# Mutations in a minibinder against a Pseudomonas SnoaL-like protein

The target was a SnoaL-like domain-containing protein from Pseudomonas.

Target sequence: MNERDQVLKAAADLVSAFARNDREAYFGAFSADASFVFYTLEQPLLSRDAYQALWDSWRAEDGFEVLSCTSSNAFVSLQGDVAIFIHDVATELRMQGEQHFSQERETIVFKKQASSLEQQGHWLACHEHLSAMPEGLPSP

Starting sequence of the 69-residue minibinder: MKERLVREAERLIREARRRGKNISGILMVFIIMGPGAINGYKIDPRPYSEEELERMVRLLRERLARPSQ

The two are predicted to dock like this:
């Protein structure tokens, strides 16, 4: 599997874990020092642990649950052992007792990990930038 | 009436920020819902309906009523 396909596979697994509301698998896709910039937050998150704590707070205090997540328009730019992955995401989630839908554009930066005895070409996400779609769907 | 709700929502958001309270799970609902989710980290309550603003104010008041720690 070439490096582009390896990154696409890592991104698909990350999206799948998120879509299943699978906390362990989702956060396992990130390095411990990963950083996150989300348009929904006033401050960046500068570690995986910081994001996990916030996720747990949303679950406990706000009824947070991911119901579905669909990735489209994927693009990969390979930069040596770093890959820039861009896609559009459509997410359905529960929050504050209600169901919500979002359309967003996301950049995920992957970094190739040292080879393992079992598998070559492991890629972990080290940064995620989430933005709103530049234009929402027009009303008729 | 709606103007009063907008001012109250703005006041509550400023107070939560001043106190370091986590209101991200409240604000996220309104940001992803659409009309107020503009330009990064700031929410503008003015585009929301009166019913939506009443809900936002209620949720913010409830969160701010919780003790620190």
């Amino acid at each position: 599997m070439n490096e582009r396909d390896q990154v696409l596979k890592a991104a698909a697994d990350l999206v799948s874990a998120f879509a299943r509301n699978d906390r362990e698998a989702y956060f396992g896709a990130f390095s411990a020092d990963a950083s996150f910039v989300f348009y929904t937050l006033e401050q960046p998150l500068l570690s995986r642990d910081a994001y996990q704590a916030l996720w747990d707070s949303w679950r406990a205090e706000d009824g947070f649950e991911v119901l579905s997540c669909t990735s489209s328009n994927a693009f990969v730019s390979l930069q040596g052992d770093v890959a820039i992955f861009i896609h559009d995401v459509a997410t359905e989630l529960r929050m504050q007792g209600e169901q919500h839908f979002s359309q967003e554009r996301e950049t995920i930066v992957f970094k190739k990990q040292a080879s393992s005895l079992e598998q070559q070409g492991h890629w972990l996400a080290c940064h995620e930038h989430l933005s709103a779609m530049p234009e929402g769907l027009p009303s008729p | 009436m709606k103007e009063r709700l907008v001012r109250e929502a703005e006041r509550l958001i400023r107070e939560a920020r001043r106190r370091g309270k986590n209101i991200s799970g409240i604000l996220m609902v309104f940001i992803i819902m659409g009309p107020g989710a503009i330009n990064g980290y700031k929410i503008d309550p003015r585009p929301y309906s009166e019913e939506e603003l009443e809900r936002m104010v209620r949720l913010l008041r409830e969160r701010l009523a919780r003790p620190s720690q």

The target site combined aromatic and nonpolar residues, including Tyr39, Trp58, Leu93 and Met95, with polar Gln96 and His100 and acidic Glu42, Glu61, Asp62 and Glu98. All structures and effects on binding described here were predicted by computation, not measured in a laboratory. Each variant was compared with the parent sequence, the best design up to that point.

## Trial 1

The mutations L27S and L59Q ranked far worse and left no reliable model of the complex. In the parent sequence, Leu27 in helix 2 grazed target Glu42, and Leu59 in helix 3 rested against target Gln96. Replacing both leucines with polar residues may have loosened the binder's own packing.

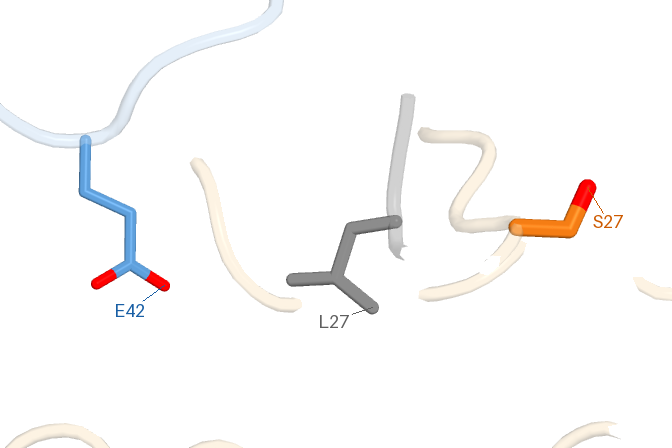
L27S overlaid on the parent's pose near target Glu42, with the old side chain gray, the new one orange and the target blue. The close-ups each come from a single predicted structure, whose polar contacts are dashed; the text counts only contacts that most of the models share.

## Trial 2

With N22M and R63Y, the design ranked far worse and could not be placed with confidence. The binder's loop residue Asn22 had hydrogen-bonded to target Ser57, while Arg63 in helix 3 had formed salt bridges with target Glu61 and Asp62. Methionine lacks the amide and tyrosine the charge, so either loss could have contributed.

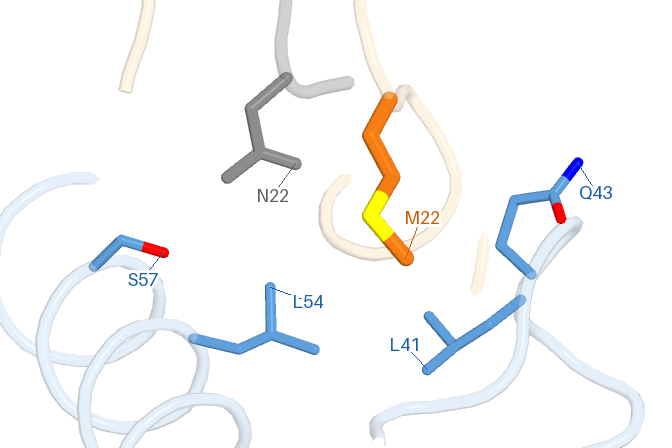
N22M with target Leu41, Gln43, Leu54 and Ser57.

## Trial 3

R17K and I32L together ranked better and were carried forward. In binder helix 1, Lys17 kept the salt bridge to target Glu42. In helix 2, Ile32 had touched target Ser102, whereas Leu32 lay against Leu93 and His100, plausibly a better match for a nonpolar side chain. Binder Ile38 and Tyr41 also gained contact with target Tyr39, and Lys42 with target Glu42, although Gly25 lost its backbone hydrogen bond to target Gln96. Neither mutation was tested alone.

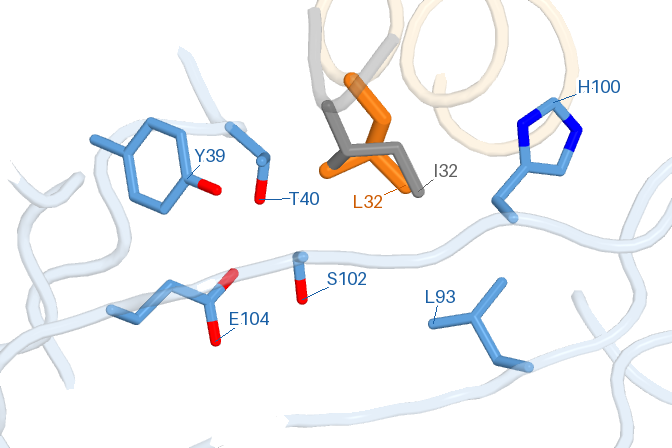
I32L with target Tyr39, Thr40, Leu93, His100, Ser102 and Glu104.

## Trial 4

Pairing G25K with L59S gave a far worse ranking and no dependable bound structure. Binder Gly25 in helix 2 had lightly contacted target Trp58, Asp62, Met95 and Gln96, probably leaving too little room for lysine despite the nearby negative charge. Serine also shortened the binder side chain that had met target Gln96.

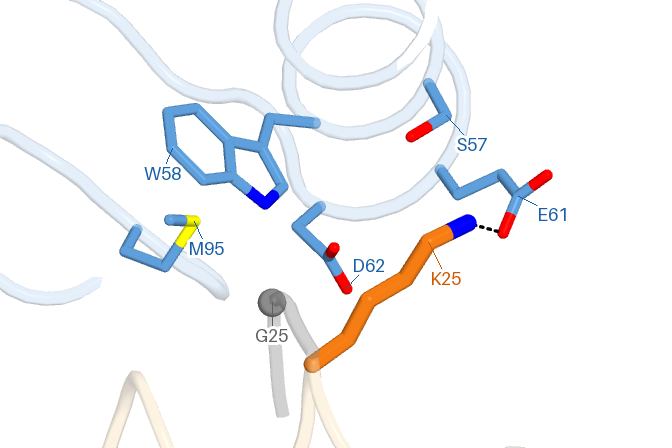
G25K with target Ser57, Trp58, Glu61, Asp62 and Met95.

## Trial 5

I31T with R63K ranked about level with the parent sequence, which was retained. Thr31 in binder helix 2 lay against target Tyr39 and Thr40, as isoleucine had. Lys63 kept the salt bridge to target Glu61 but lost arginine's bridge to Asp62 and hydrogen bond to the Glu61 backbone. Binder Pro35 gained contacts while Ile38 and Tyr41 lost some. Preserving a branched shape at 31 and a positive charge at 63 apparently sufficed.

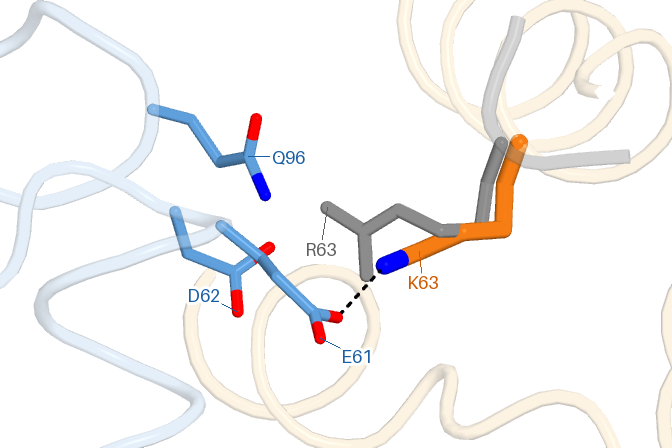
R63K with target Glu61, Asp62 and Gln96.

## Trial 6

The variant carrying I26N and M28Y ranked far worse, and its placement was uncertain. In binder helix 2, Met28 had nestled against target Thr40, Trp58 and Met95, where a rigid ring may not have fitted. Ile26 had only brushed target Asp62 and Gln96, but asparagine there could have destabilized the helix.

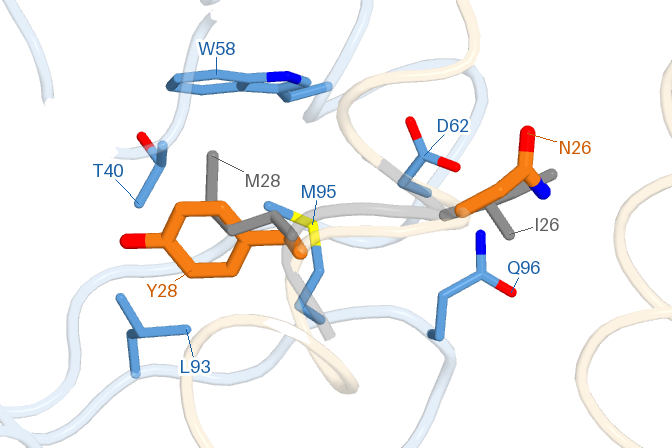
M28Y and I26N with target Thr40, Trp58, Asp62, Leu93, Met95 and Gln96.

## Trial 7

L59M and R63E ranked far worse. Binder Met59 preserved leucine's contact with target Gln96, but Glu63 replaced the salt bridges to target Glu61 and Asp62 with a negative charge beside Glu61. Binder Lys42 also stopped packing against target Glu42. Charge repulsion was the likeliest cause, consistent with the earlier tolerance of lysine at 63.

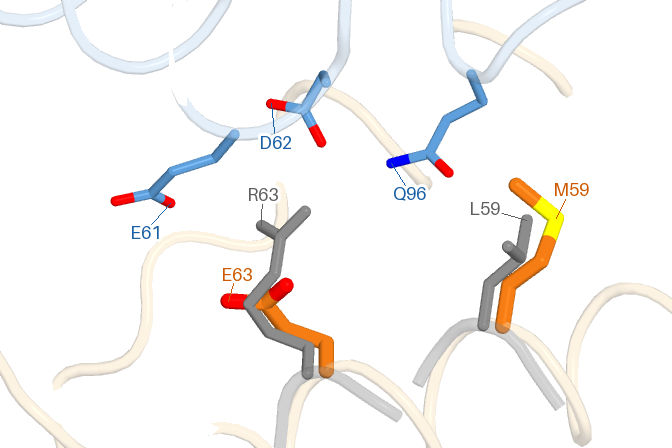
R63E and L59M with target Glu61, Asp62 and Gln96.

## Trial 8

Introducing G25S and I31W made the design rank far worse. Binder Ser25 hydrogen-bonded to target Asp62 and pressed against Asp62 and Met95, which glycine had only skimmed, while Trp31 remained on target Tyr39 and Thr40. However, binder Val29, Leu32 and Ile38 lost contact with target Gln96, Leu93 and Tyr39, respectively. One or both larger side chains may have pushed their neighbors off the surface.

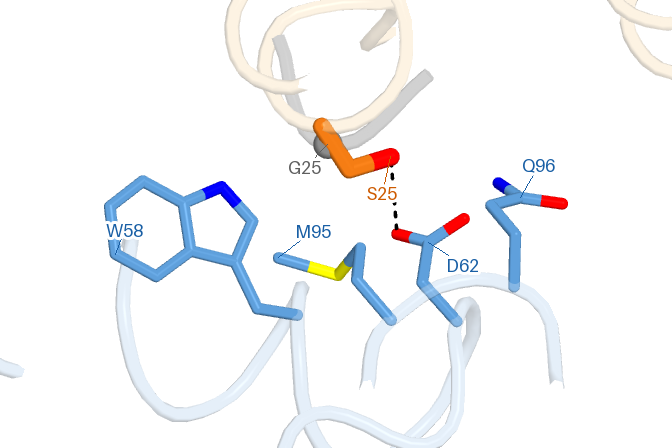
G25S with target Trp58, Asp62, Met95 and Gln96.

## Trial 9

G25N combined with M28K ranked far worse, yielding no trustworthy complex. Asparagine added bulk where binder Gly25 had approached the target, and lysine put a charge where Met28 had met target Trp58 and Met95. Crowding and the cost of burying a charge were both plausible explanations.

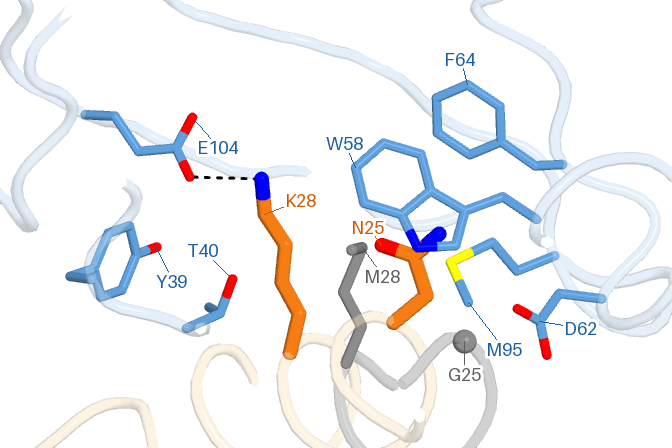
M28K and G25N with target Tyr39, Thr40, Trp58, Asp62, Phe64, Met95 and Glu104.

## Trial 10

For G25W and R63H, the ranking was far worse and the binding mode unresolved. Tryptophan probably could not fit the space between binder Gly25 and target Trp58 and Met95. Histidine, shorter than arginine and mostly neutral, was also unlikely to sustain the salt bridges to target Glu61 and Asp62.

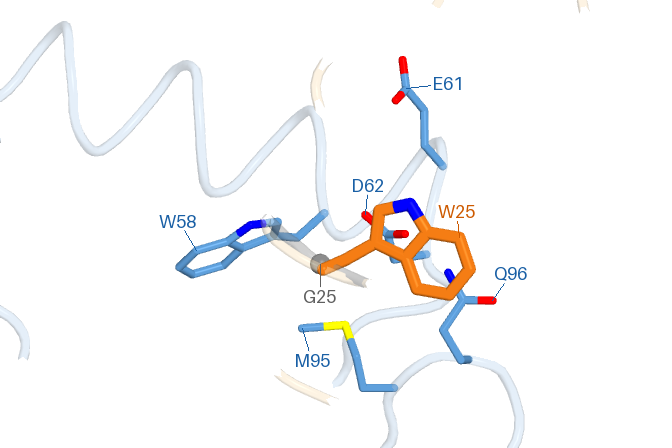
G25W overlaid on the parent's pose, with target Trp58, Glu61, Asp62, Met95 and Gln96.

## Trial 11

G34Y and L59N ranked better, and both entered the parent sequence. Binder loop position 34 made no consistent target contact as either residue, and Asn59 only grazed target Gln96, where leucine had packed. Binder Pro35 gained contact with target Tyr39 and Ala132, while Ile38 and Tyr41 left Tyr39 and Tyr41 also left target Glu42. The mutated residues' contacts did not explain the gain, though replacing a flexible glycine may have reshaped the loop.

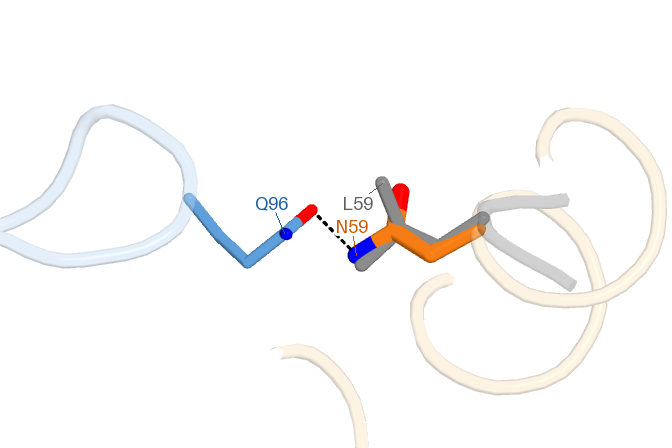
L59N with target Gln96.

## Trial 12

With P35L and R66M, the design ranked worse. Binder Leu35 kept proline's contacts with target Tyr39 and Ala132, but Ile31 lost its hold on Tyr39. Near the binder's C terminus, Met66 gave up arginine's marginal contact with target Glu61. Losing either loop rigidity or a positive charge near that acid could have been responsible.

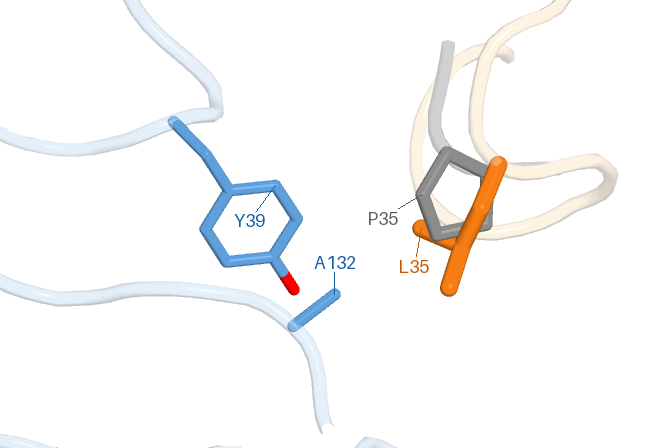
P35L with target Tyr39 and Ala132.

## Trial 13

The V29H and N59L variant ranked better and became the parent sequence. In binder helix 2, Val29 had rested against target Met95, Gln96 and His100. His29 kept those contacts, reached Glu98, and hydrogen-bonded to His100 and the Met95 backbone, which valine's side chain cannot do. Leu59 restored packing against target Gln96, and binder Leu32, Ile38 and Tyr41 picked up target His100, Tyr39 and Val37, respectively. The hydrogen bonds offered a plausible explanation, but their effect was not separated from that of Leu59.

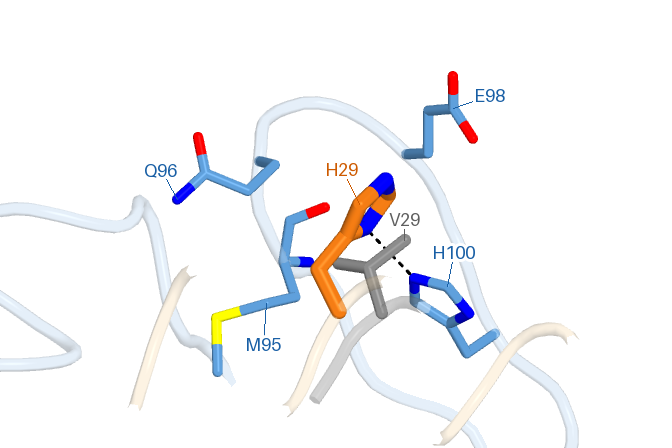
V29H with target Met95, Gln96, Glu98 and His100.

## Trial 14

I31L and L32V ranked worse than the parent sequence. Binder Leu31 kept target Thr40 but lost Tyr39, and the shorter Val32 kept target His100 but no longer reached Leu93. Binder Ile38 and Tyr41 also lost contacts. New ones from Met33, Pro35 and Arg55 apparently did not compensate, suggesting that side-chain shape mattered here as well as hydrophobicity.

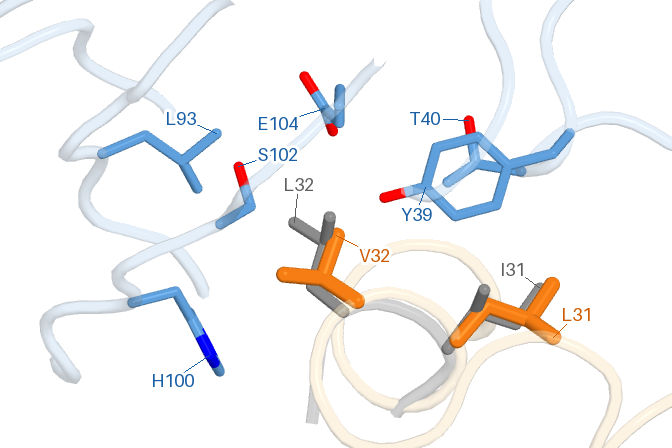
L32V and I31L with target Tyr39, Thr40, Leu93, His100, Ser102 and Glu104.

## Trial 15

Y34F and A37P produced a worse ranking. Neither binder loop position had a persistent target contact before or after, so the effect was probably indirect. Binder Tyr41 lost its packing against target Val37 and Tyr39, as did Lys42 against target Glu42, perhaps because the proline or the missing hydroxyl altered the loop.

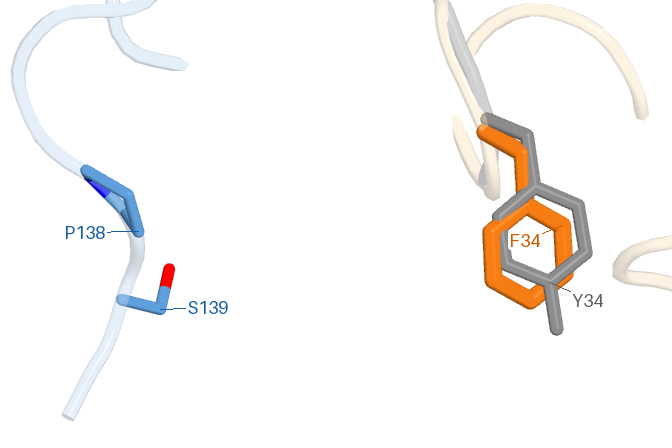
Y34F with target Pro138 and Ser139.

## Trial 16

I26Y with L32G ranked far worse, and no well-defined complex emerged. Glycine removed the binder side chain that had met target Leu93 and His100, and it tends to weaken helices. Tyrosine may also have been too bulky where binder Ile26 had just reached target Asp62 and Gln96.

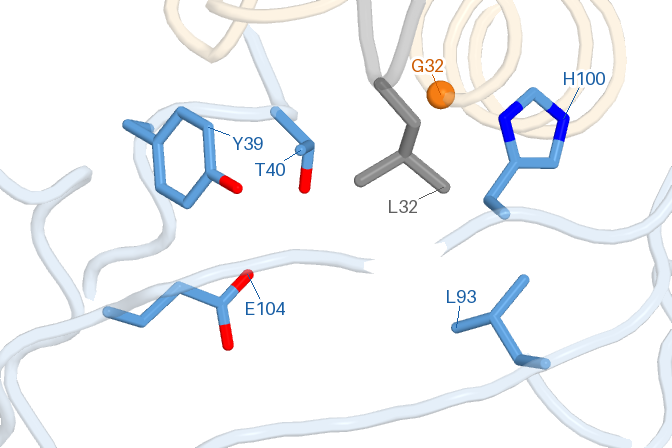
L32G overlaid on the parent's pose, with target Tyr39, Thr40, Leu93, His100 and Glu104.

## Final design and interface preferences

The best design came from trial 13. It ranked far better than the start and had a confidently predicted interface. It carried R17K, V29H, I32L and G34Y, with position 59 returned to leucine.

Final sequence: MKERLVREAERLIREAKRRGKNISGILMHFILMYPGAINGYKIDPRPYSEEELERMVRLLRERLARPSQ

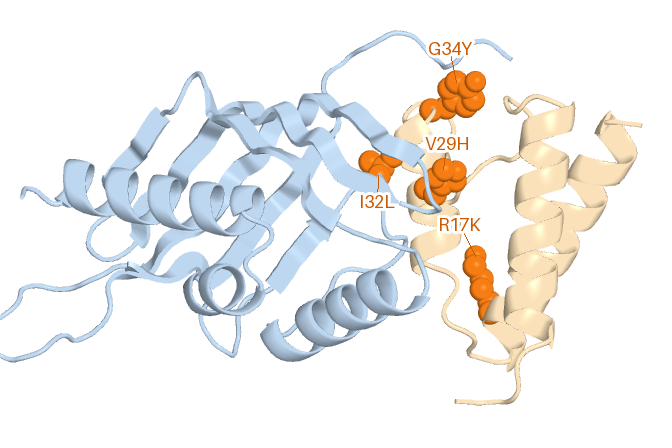
The final complex, with the target pale blue, the binder pale orange and side chains that differ from the start as orange spheres.

Because mutations came in pairs, preferences at single positions remained inferences. The predictions favored an interface centered on binder helix 2, with glycine at 25 and a flexible, nonpolar methionine at 28 against target Thr40, Trp58, Phe64 and Met95. They also favored a hydrogen-bonding histidine at 29, isoleucine or threonine at 31 against target Tyr39 and Thr40, and a leucine at 32 that reached target Leu93.

Around that helix, the favored design met the target's acids with positive charges: binder Lys17 and Lys42 at Glu42, Arg55 at Glu98, Arg63 at Glu61 and Asp62, and Arg66 at Glu61. Binder Asn22 and Ser24 hydrogen-bonded to target Ser57 and Trp58, and a loop containing Tyr34, Pro35 and Ala37 presented Ile38 and Tyr41 to target Tyr39. Leucine at binder position 59 suited target Gln96 but was not essential. The predictions disfavored binders with a side chain at 25, an aromatic or charged residue at 28, a shorter residue at 32, or a neutral or acidic residue at 63.